Side-chain replacements in a minibinder against a PhnB-like protein

The starting design was a 70-residue minibinder that laid two helices against a PhnB-like domain-containing protein from Actinomycetes. Nothing here was measured: all structures and effects on binding are computed predictions.

Target sequence: MTSTTQIHARIVPNLWFDTQALEAAEHYIDAFGGNGRIVSTTPAHPGAPSPQDVPMVVEFELDGQSFVGINGGPQFTFSEAVSLEVRVKNQEELDRIWTALVAGGEEQPCGWLKDKYGLSWQITPAAYHELMARGDAEANERLMTAVLATFGKFDVAALEAAYRSEDGR

Starting binder: SKEAEIRAVREQLRRELEVLQEEMLARFRELAGAGMPDQDATRYLNDVYIALAMPHIRRAYRQIAEIRRR

Folding the sequences together gives this model.
Amino acid sequence: MTSTTQIHARIVPNLWFDTQALEAAEHYIDAFGGNGRIVSTTPAHPGAPSPQDVPMVVEFELDGQSFVGINGGPQFTFSEAVSLEVRVKNQEELDRIWTALVAGGEEQPCGWLKDKYGLSWQITPAAYHELMARGDAEANERLMTAVLATFGKFDVAALEAAYRSEDGR
Amino acid sequence: SKEAEIRAVREQLRRELEVLQEEMLARFRELAGAGMPDQDATRYLNDVYIALAMPHIRRAYRQIAEIRRR
């Protein structure tokens, strides 16, 4: 009667944190405009060395994707070897997600950022993908130039202007 | 001064990144001339650029942090 039929994700990223798994999950849900939820938490074991006021494991969702956060201590750290790409529809969505995720972290080139927990993200606008797929060779070269020159978040209007401009290339 | 040192680090990083950007554009022209679809070449070269740029960026951030601690 109360059982739930759920779409079970077959691949579930597990994110290793020192102690911040719940804080991070809530932060990511807020960055996605509340499009997510905490699914469950597993309390800290009374005999474990971890703080008792944070859960050991946090299951959460972002935009329908399942994740697990693990408070496993400081022995593992994130690197750019794994990154999460967020494809956004317009500048307004890009600005919201970028600003939230980059807070306390680092801007990097071409829509990359490292968040305050060290997790790598790429925030890419629809224009980036759509213009490159449709363009002629000269327009695509101007677009590529604009992409490579970007340090930090993309400016959709700048990408569109680069694509449309003719400068004799 | 610390500000001048930090400015010099940032300027050096900018120059290093510009060299890599020019190399990626030359490579884009080669791949396009060999018939690779532009979206594939763009994604590939953007990833290569990030991979080549990141050590320079990390070094610059470490240098700035050291200057600020002094």

The binder's first helix lay along the target's helical stretch from Asn140 to Leu148 and reached Phe151. Its second helix ran from target Met132, across Pro109, Cys110 and Trp112, to the acidic Glu80 and Glu106. Throughout, residues numbered 80 or higher are the target's and the rest are the binder's.

The first variant changed arginine 58, salt-bridged to Glu80, to tyrosine. It ranked about the same, so the start remained the running best. Tyr58 rested against Glu80 and hydrogen-bonded to it and Lys114, perhaps compensating for the lost charge pair.

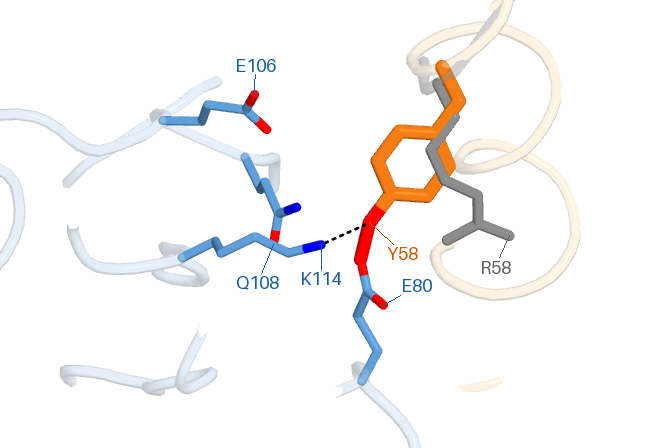
Arginine 58 to tyrosine near Glu80 and Lys114, with the old side chain gray, the new one orange and target residues blue. Dashes in these pictures mark polar contacts in a single prediction; some don't hold up in repeat predictions, and the text doesn't count them.

Next, phenylalanine 28 to aspartate was paired with methionine 54 to valine. Phe28 had covered Asn140, Glu141 and Met144, while Met54 touched Glu80 and Gln108. The pair ranked worse and could not be placed reliably. A carboxylate beside Glu141 may have been repelled.

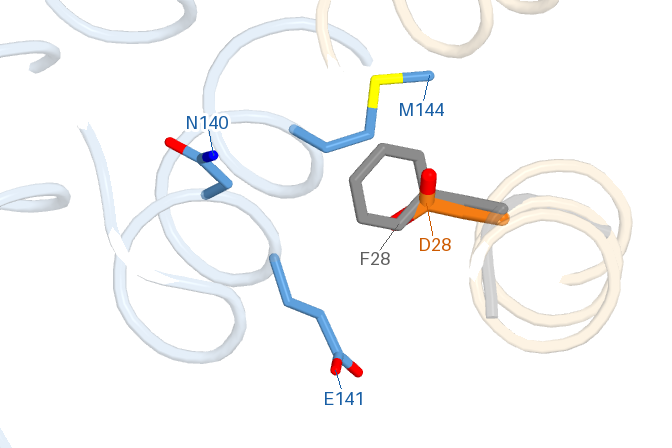
Phenylalanine 28 to aspartate, overlaid on the earlier pose, with Asn140, Glu141 and Met144.

Leucine 25, nestled against Met144, Thr145 and Leu148, was changed to phenylalanine. Predicted binding was weaker, and the pose uncertain. The ring was possibly too bulky for this spot between helices.

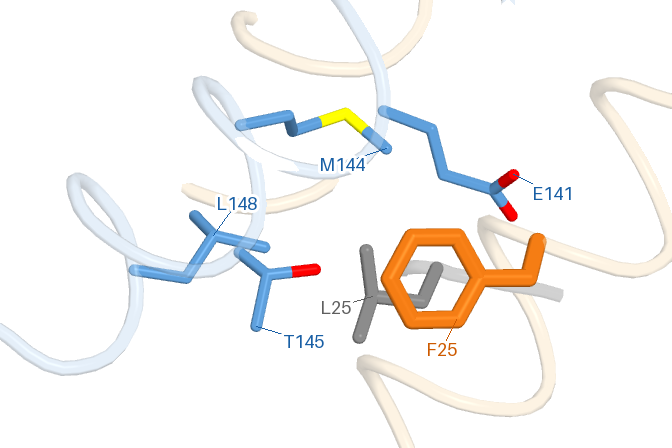
Leucine 25 to phenylalanine beside Met144, Thr145 and Leu148.

Methionine 54 to lysine altered the side chain lying on Glu80 and Gln108. It came out behind in the prediction, with no dependable pose. Despite the nearby acid, an uncharged chain may pack better here.

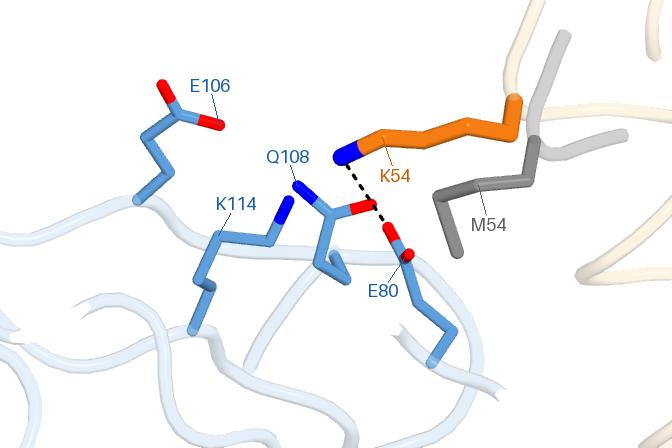
Methionine 54 to lysine near Glu80 and Gln108.

Aspartate 38 to glutamate came with isoleucine 50 to leucine. Asp38 had hydrogen-bonded to Asn140, and Ile50 sat on Pro109, Cys110 and Trp112. The variant ranked worse, its placement unresolved. Both replacements preserve chemistry, which suggests that length or shape mattered.

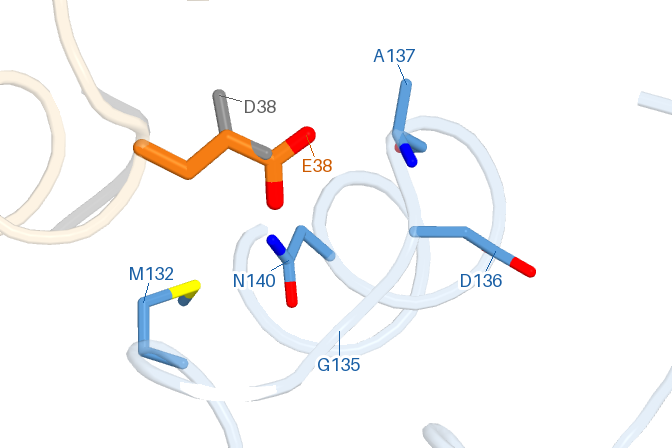
Aspartate 38 to glutamate, superimposed on the earlier pose, near Ala137 and Asn140.

Glutamine 21 to serine and phenylalanine 28 to valine shortened a hydrogen-bond partner of the Leu148 backbone and the residue over Met144. Together they were expected to hurt. No clear pose emerged, but the smaller side chains may have fallen short of the target.

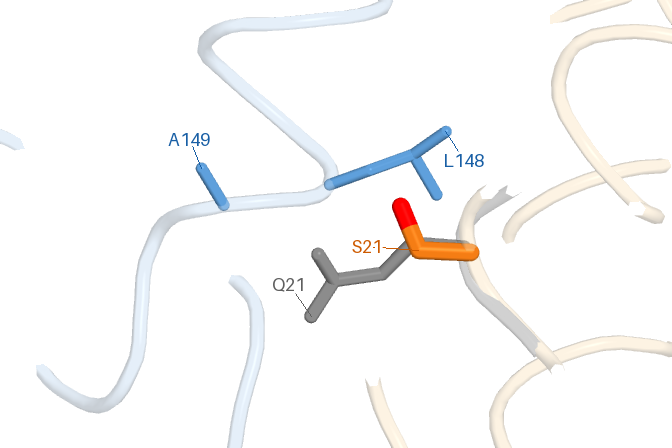
Glutamine 21 to serine, laid onto the earlier pose, with Leu148 and Ala149.

One variant combined methionine 24 to glutamate, phenylalanine 28 to histidine and tyrosine 61 to asparagine. Met24 had touched Leu148, Phe28 the helix around Glu141, and Tyr61 both Glu106 and the Glu107 backbone. Predicted binding weakened and the geometry was uncertain, plausibly because nonpolar surface was lost.

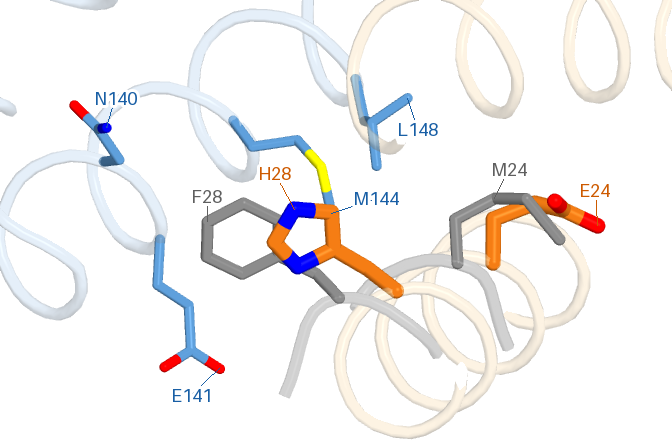
Phenylalanine 28 to histidine and methionine 24 to glutamate, with Glu141, Met144 and Leu148.

Leucine 25 to glutamate and isoleucine 50 to glycine changed the contacts around Met144 and Pro109, respectively. This ranked worse and gave no trustworthy pose. Burying a charge is costly and glycine loosens helices, so either could have been responsible.

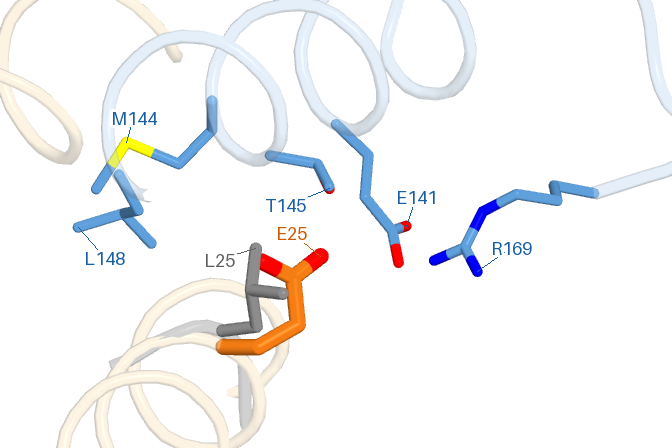
Leucine 25 to glutamate, overlaid on the earlier pose, near Met144, Thr145 and Leu148.

Threonine 42, which touched Met132 and Met144, was changed to leucine. Predicted binding was far stronger, and this became the running best. Leu42 kept both methionines and also reached Tyr128 and Val147, while Gln39 gained a hydrogen bond to the Tyr128 backbone. Leucine probably filled a hydrophobic hollow for which threonine was too short and polar.

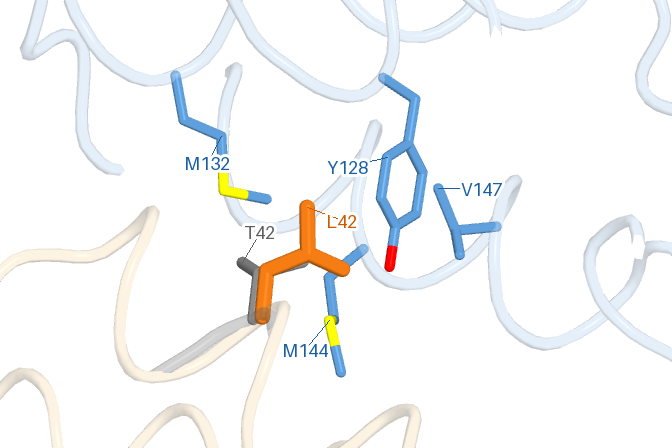
Threonine 42 to leucine among Tyr128, Met132, Met144 and Val147.

On that background came phenylalanine 28 to tyrosine and tyrosine 61 to alanine. Phe28 now touched Met132 besides its original partners, and Tyr61 still held Glu106 and Glu107. The variant ranked far worse. Tyr28 retained only Glu141 and Ala61 made no lasting contact, so both losses may have contributed.

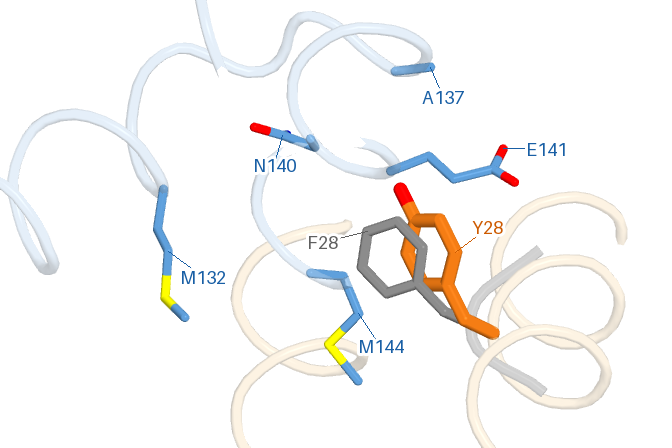
Phenylalanine 28 to tyrosine with Met132, Asn140, Glu141 and Met144.

Tyrosine 49 to alanine and tyrosine 61 to isoleucine replaced one ring spanning Pro109, Cys110 and Leu148 and another lying on Glu106. The prediction put this far behind, without a settled pose. Neither newcomer seems likely to cover what a tyrosine did.

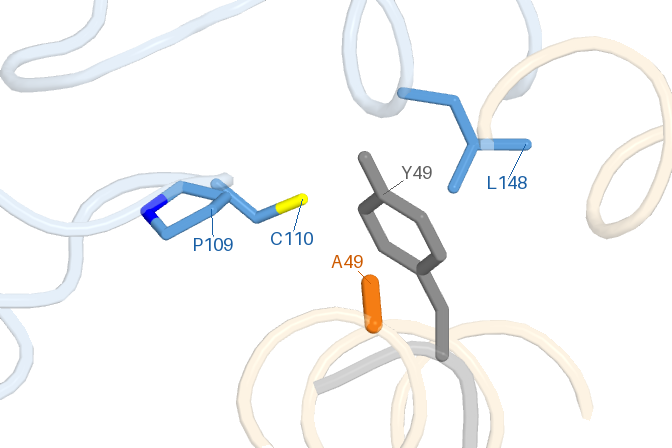
Tyrosine 49 to alanine beside Pro109, Cys110 and Leu148.

Isoleucine 57, against Pro109 and Phe151, was changed to methionine. Predicted binding was much weaker. Met57 kept both partners and added Gln108, while Tyr49 lost Pro109. Crowding is possible, but the contacts hardly explain so large a drop.

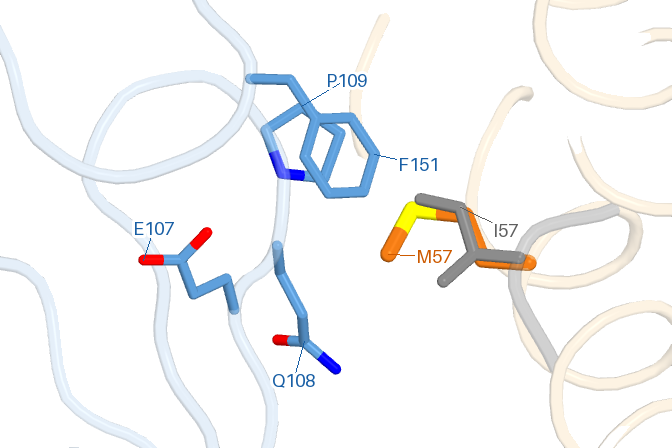
Isoleucine 57 to methionine with Gln108, Pro109 and Phe151.

Phenylalanine 28 to leucine, arginine 43 to asparagine and tyrosine 49 to methionine were tried together. The rings had packed around Met144 and Cys110, respectively, and Arg43 lay near the like-charged Arg87. The combination ranked far worse. Its placement was unreliable, though lost aromatic packing is a reasonable suspect.

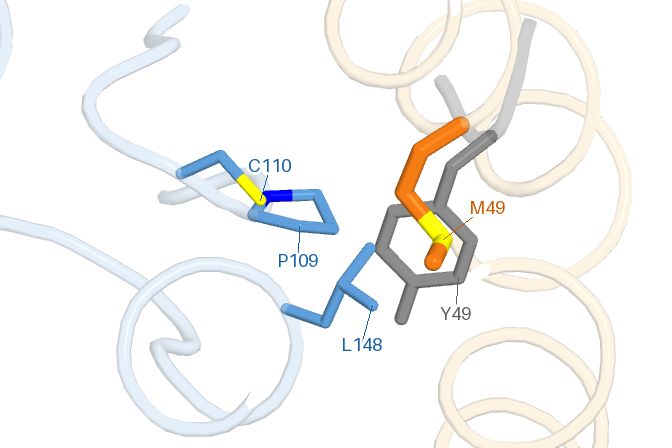
Tyrosine 49 to methionine, superimposed on the earlier pose, with Pro109, Cys110 and Leu148.

Phenylalanine 28 to isoleucine and leucine 42 to serine changed residues that shared Met132 and Met144. This was expected to hurt greatly, and no firm pose resulted. Serine presumably left the hydrophobic hollow unfilled, although its effect was not isolated.

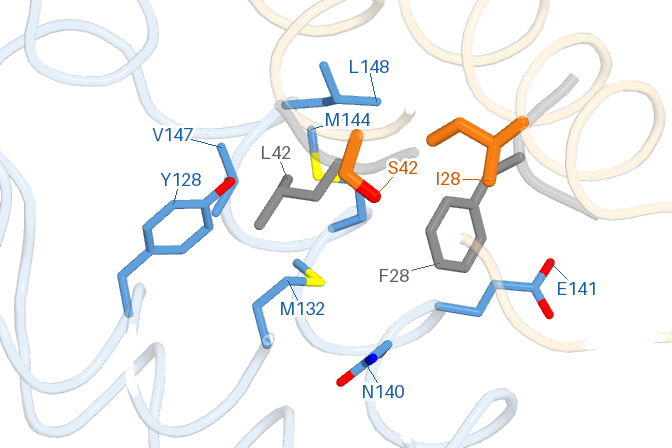
Leucine 42 to serine and phenylalanine 28 to isoleucine, with Tyr128, Met132, Glu141 and Met144.

Arginine 43 to lysine kept a positive charge near Arg87. It came out far behind in the prediction. The like charges stayed close, and Gln39 traded His129 and its Tyr128 backbone bond for Met132, which may explain only part of the loss.

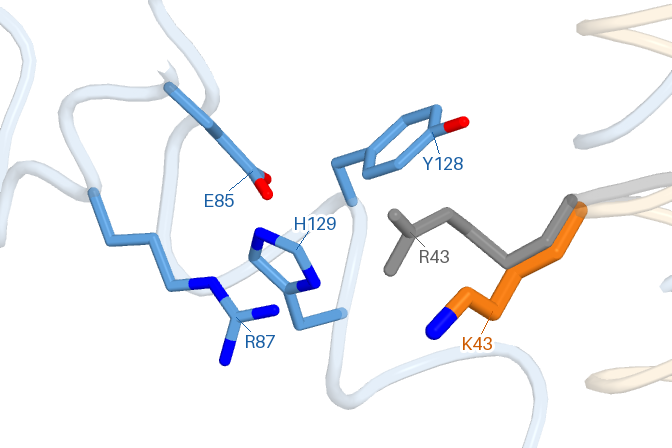
Arginine 43 to lysine near Arg87, Tyr128 and His129.

Arginine 43 to aspartate reversed that charge, alongside methionine 54 to serine at the contact with Glu80 and Gln108. The variant ranked worse. Asp43 only grazed Tyr128, Ser54 hydrogen-bonded to Glu80, and Gln39 lost its backbone bond. That loss and the missing methionine packing may have outweighed any relief of repulsion.

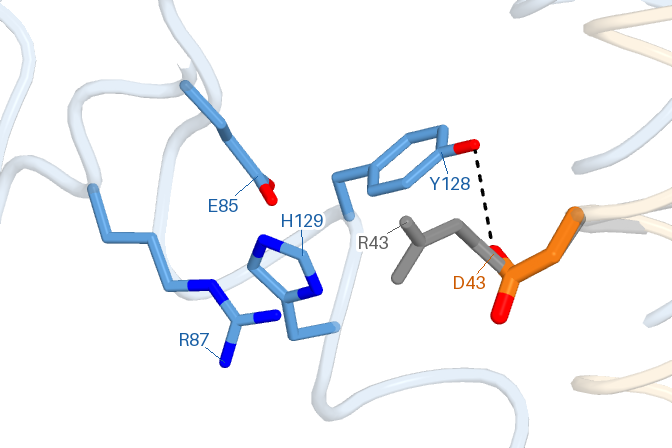
Arginine 43 to aspartate near Glu85, Arg87 and Tyr128.

Alanine 32 to valine accompanied isoleucine 57 to valine. Ala32 had no persistent partner, while Ile57 touched Pro109 and Phe151. Predicted binding was stronger, and both replacements entered the running best. Val32 brushed Ala137, Val57 kept the isoleucine's partners, and Leu13 reached Phe151. The binder may have seated more snugly, though neither replacement can be credited alone.

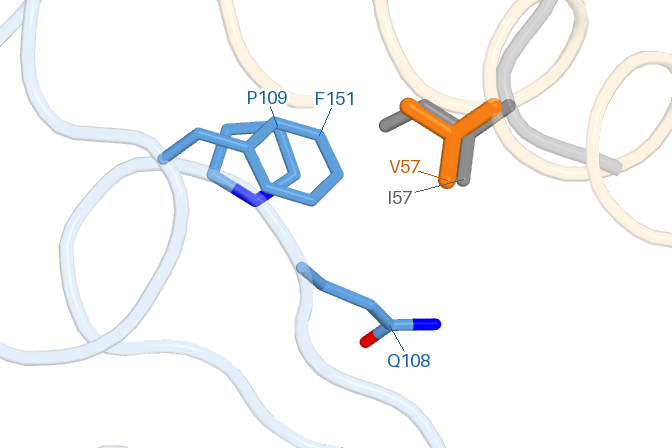
Isoleucine 57 to valine with Gln108, Pro109 and Phe151.

Aspartate 38 to isoleucine was then paired with tyrosine 61 to arginine. Asp38 now hydrogen-bonded to Asn140 and the Asp136 backbone, and Tyr61 to the Glu107 backbone. The pair ranked far worse. Arg61 preserved that backbone bond and added a salt bridge to Glu106, whereas Ile38 merely leaned on Asn140. The lost hydrogen bonds at position 38 are a plausible cause.

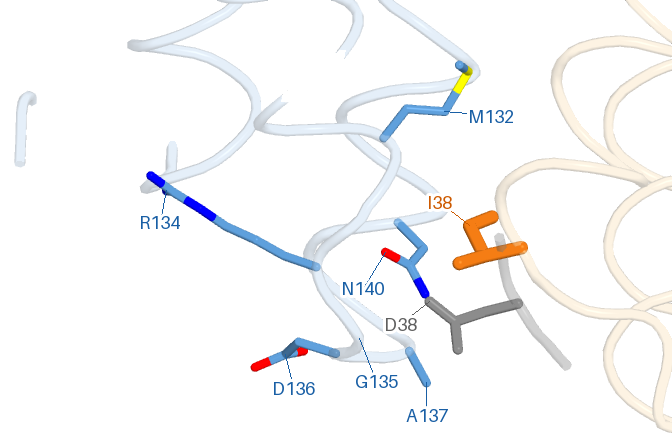
Aspartate 38 to isoleucine near Gly135, Asp136, Ala137 and Asn140.

Another variant combined methionine 24 to isoleucine, aspartate 38 to serine and isoleucine 50 to phenylalanine. Met24 had touched Leu148, Asp38 the Gly135 loop and Asn140, and Ile50 the patch of Pro109, Cys110 and Trp112. It came out ahead in the prediction and became the running best. Ile24 kept Leu148, and Ser38 hydrogen-bonded to Asn140 and the Gly135 backbone. Phe50 spread over Glu80, Gln108, Pro109 and Trp112, while Asn46 picked up Cys110. Broader packing with polar anchoring intact may explain the gain, but the replacements were not tested separately.

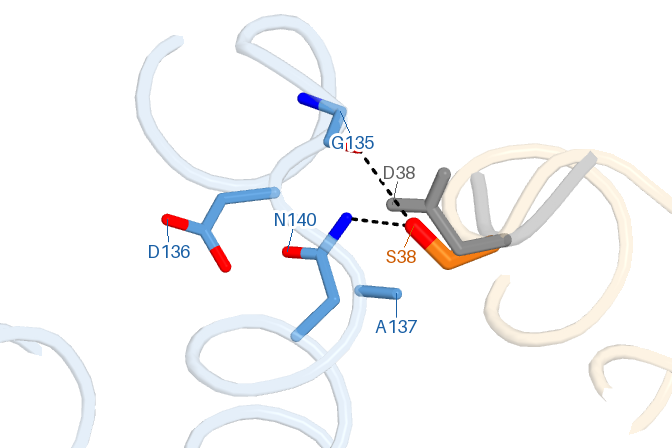
Aspartate 38 to serine near Gly135, Asp136, Ala137 and Asn140.

That variant was the best overall. Carrying Ile24, Val32, Ser38, Leu42, Phe50 and Val57, it ranked far better than the start and had a confidently predicted interface.

Final binder: SKEAEIRAVREQLRRELEVLQEEILARFRELVGAGMPSQDALRYLNDVYFALAMPHVRRAYRQIAEIRRR

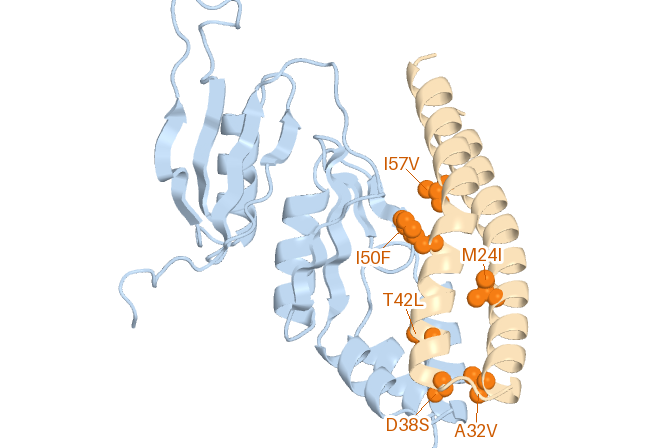
The final complex, with the target pale blue, the binder pale orange and side chains that differ from the start as orange spheres.

Against this target, the predictions most clearly favor leucine at binder position 42, among Tyr128, Met132 and Met144. Along the target helix they favor aliphatic residues at 24 and 25 and phenylalanine at 28, flanked by Gln21 bonding to the Leu148 backbone and Arg29 pairing with Glu141. Around Pro109 they favor aromatics at 49 and 50, methionine at 54 and a compact branched residue at 57. At the edges they favor a short hydrogen-bonding side chain at 38 and tyrosine at 61. Many of these preferences rest on combined replacements and so are tentative. The best-supported things to avoid are phenylalanine at 25, lysine at 43 or 54, and methionine at 57, each of which weakened predicted binding by itself.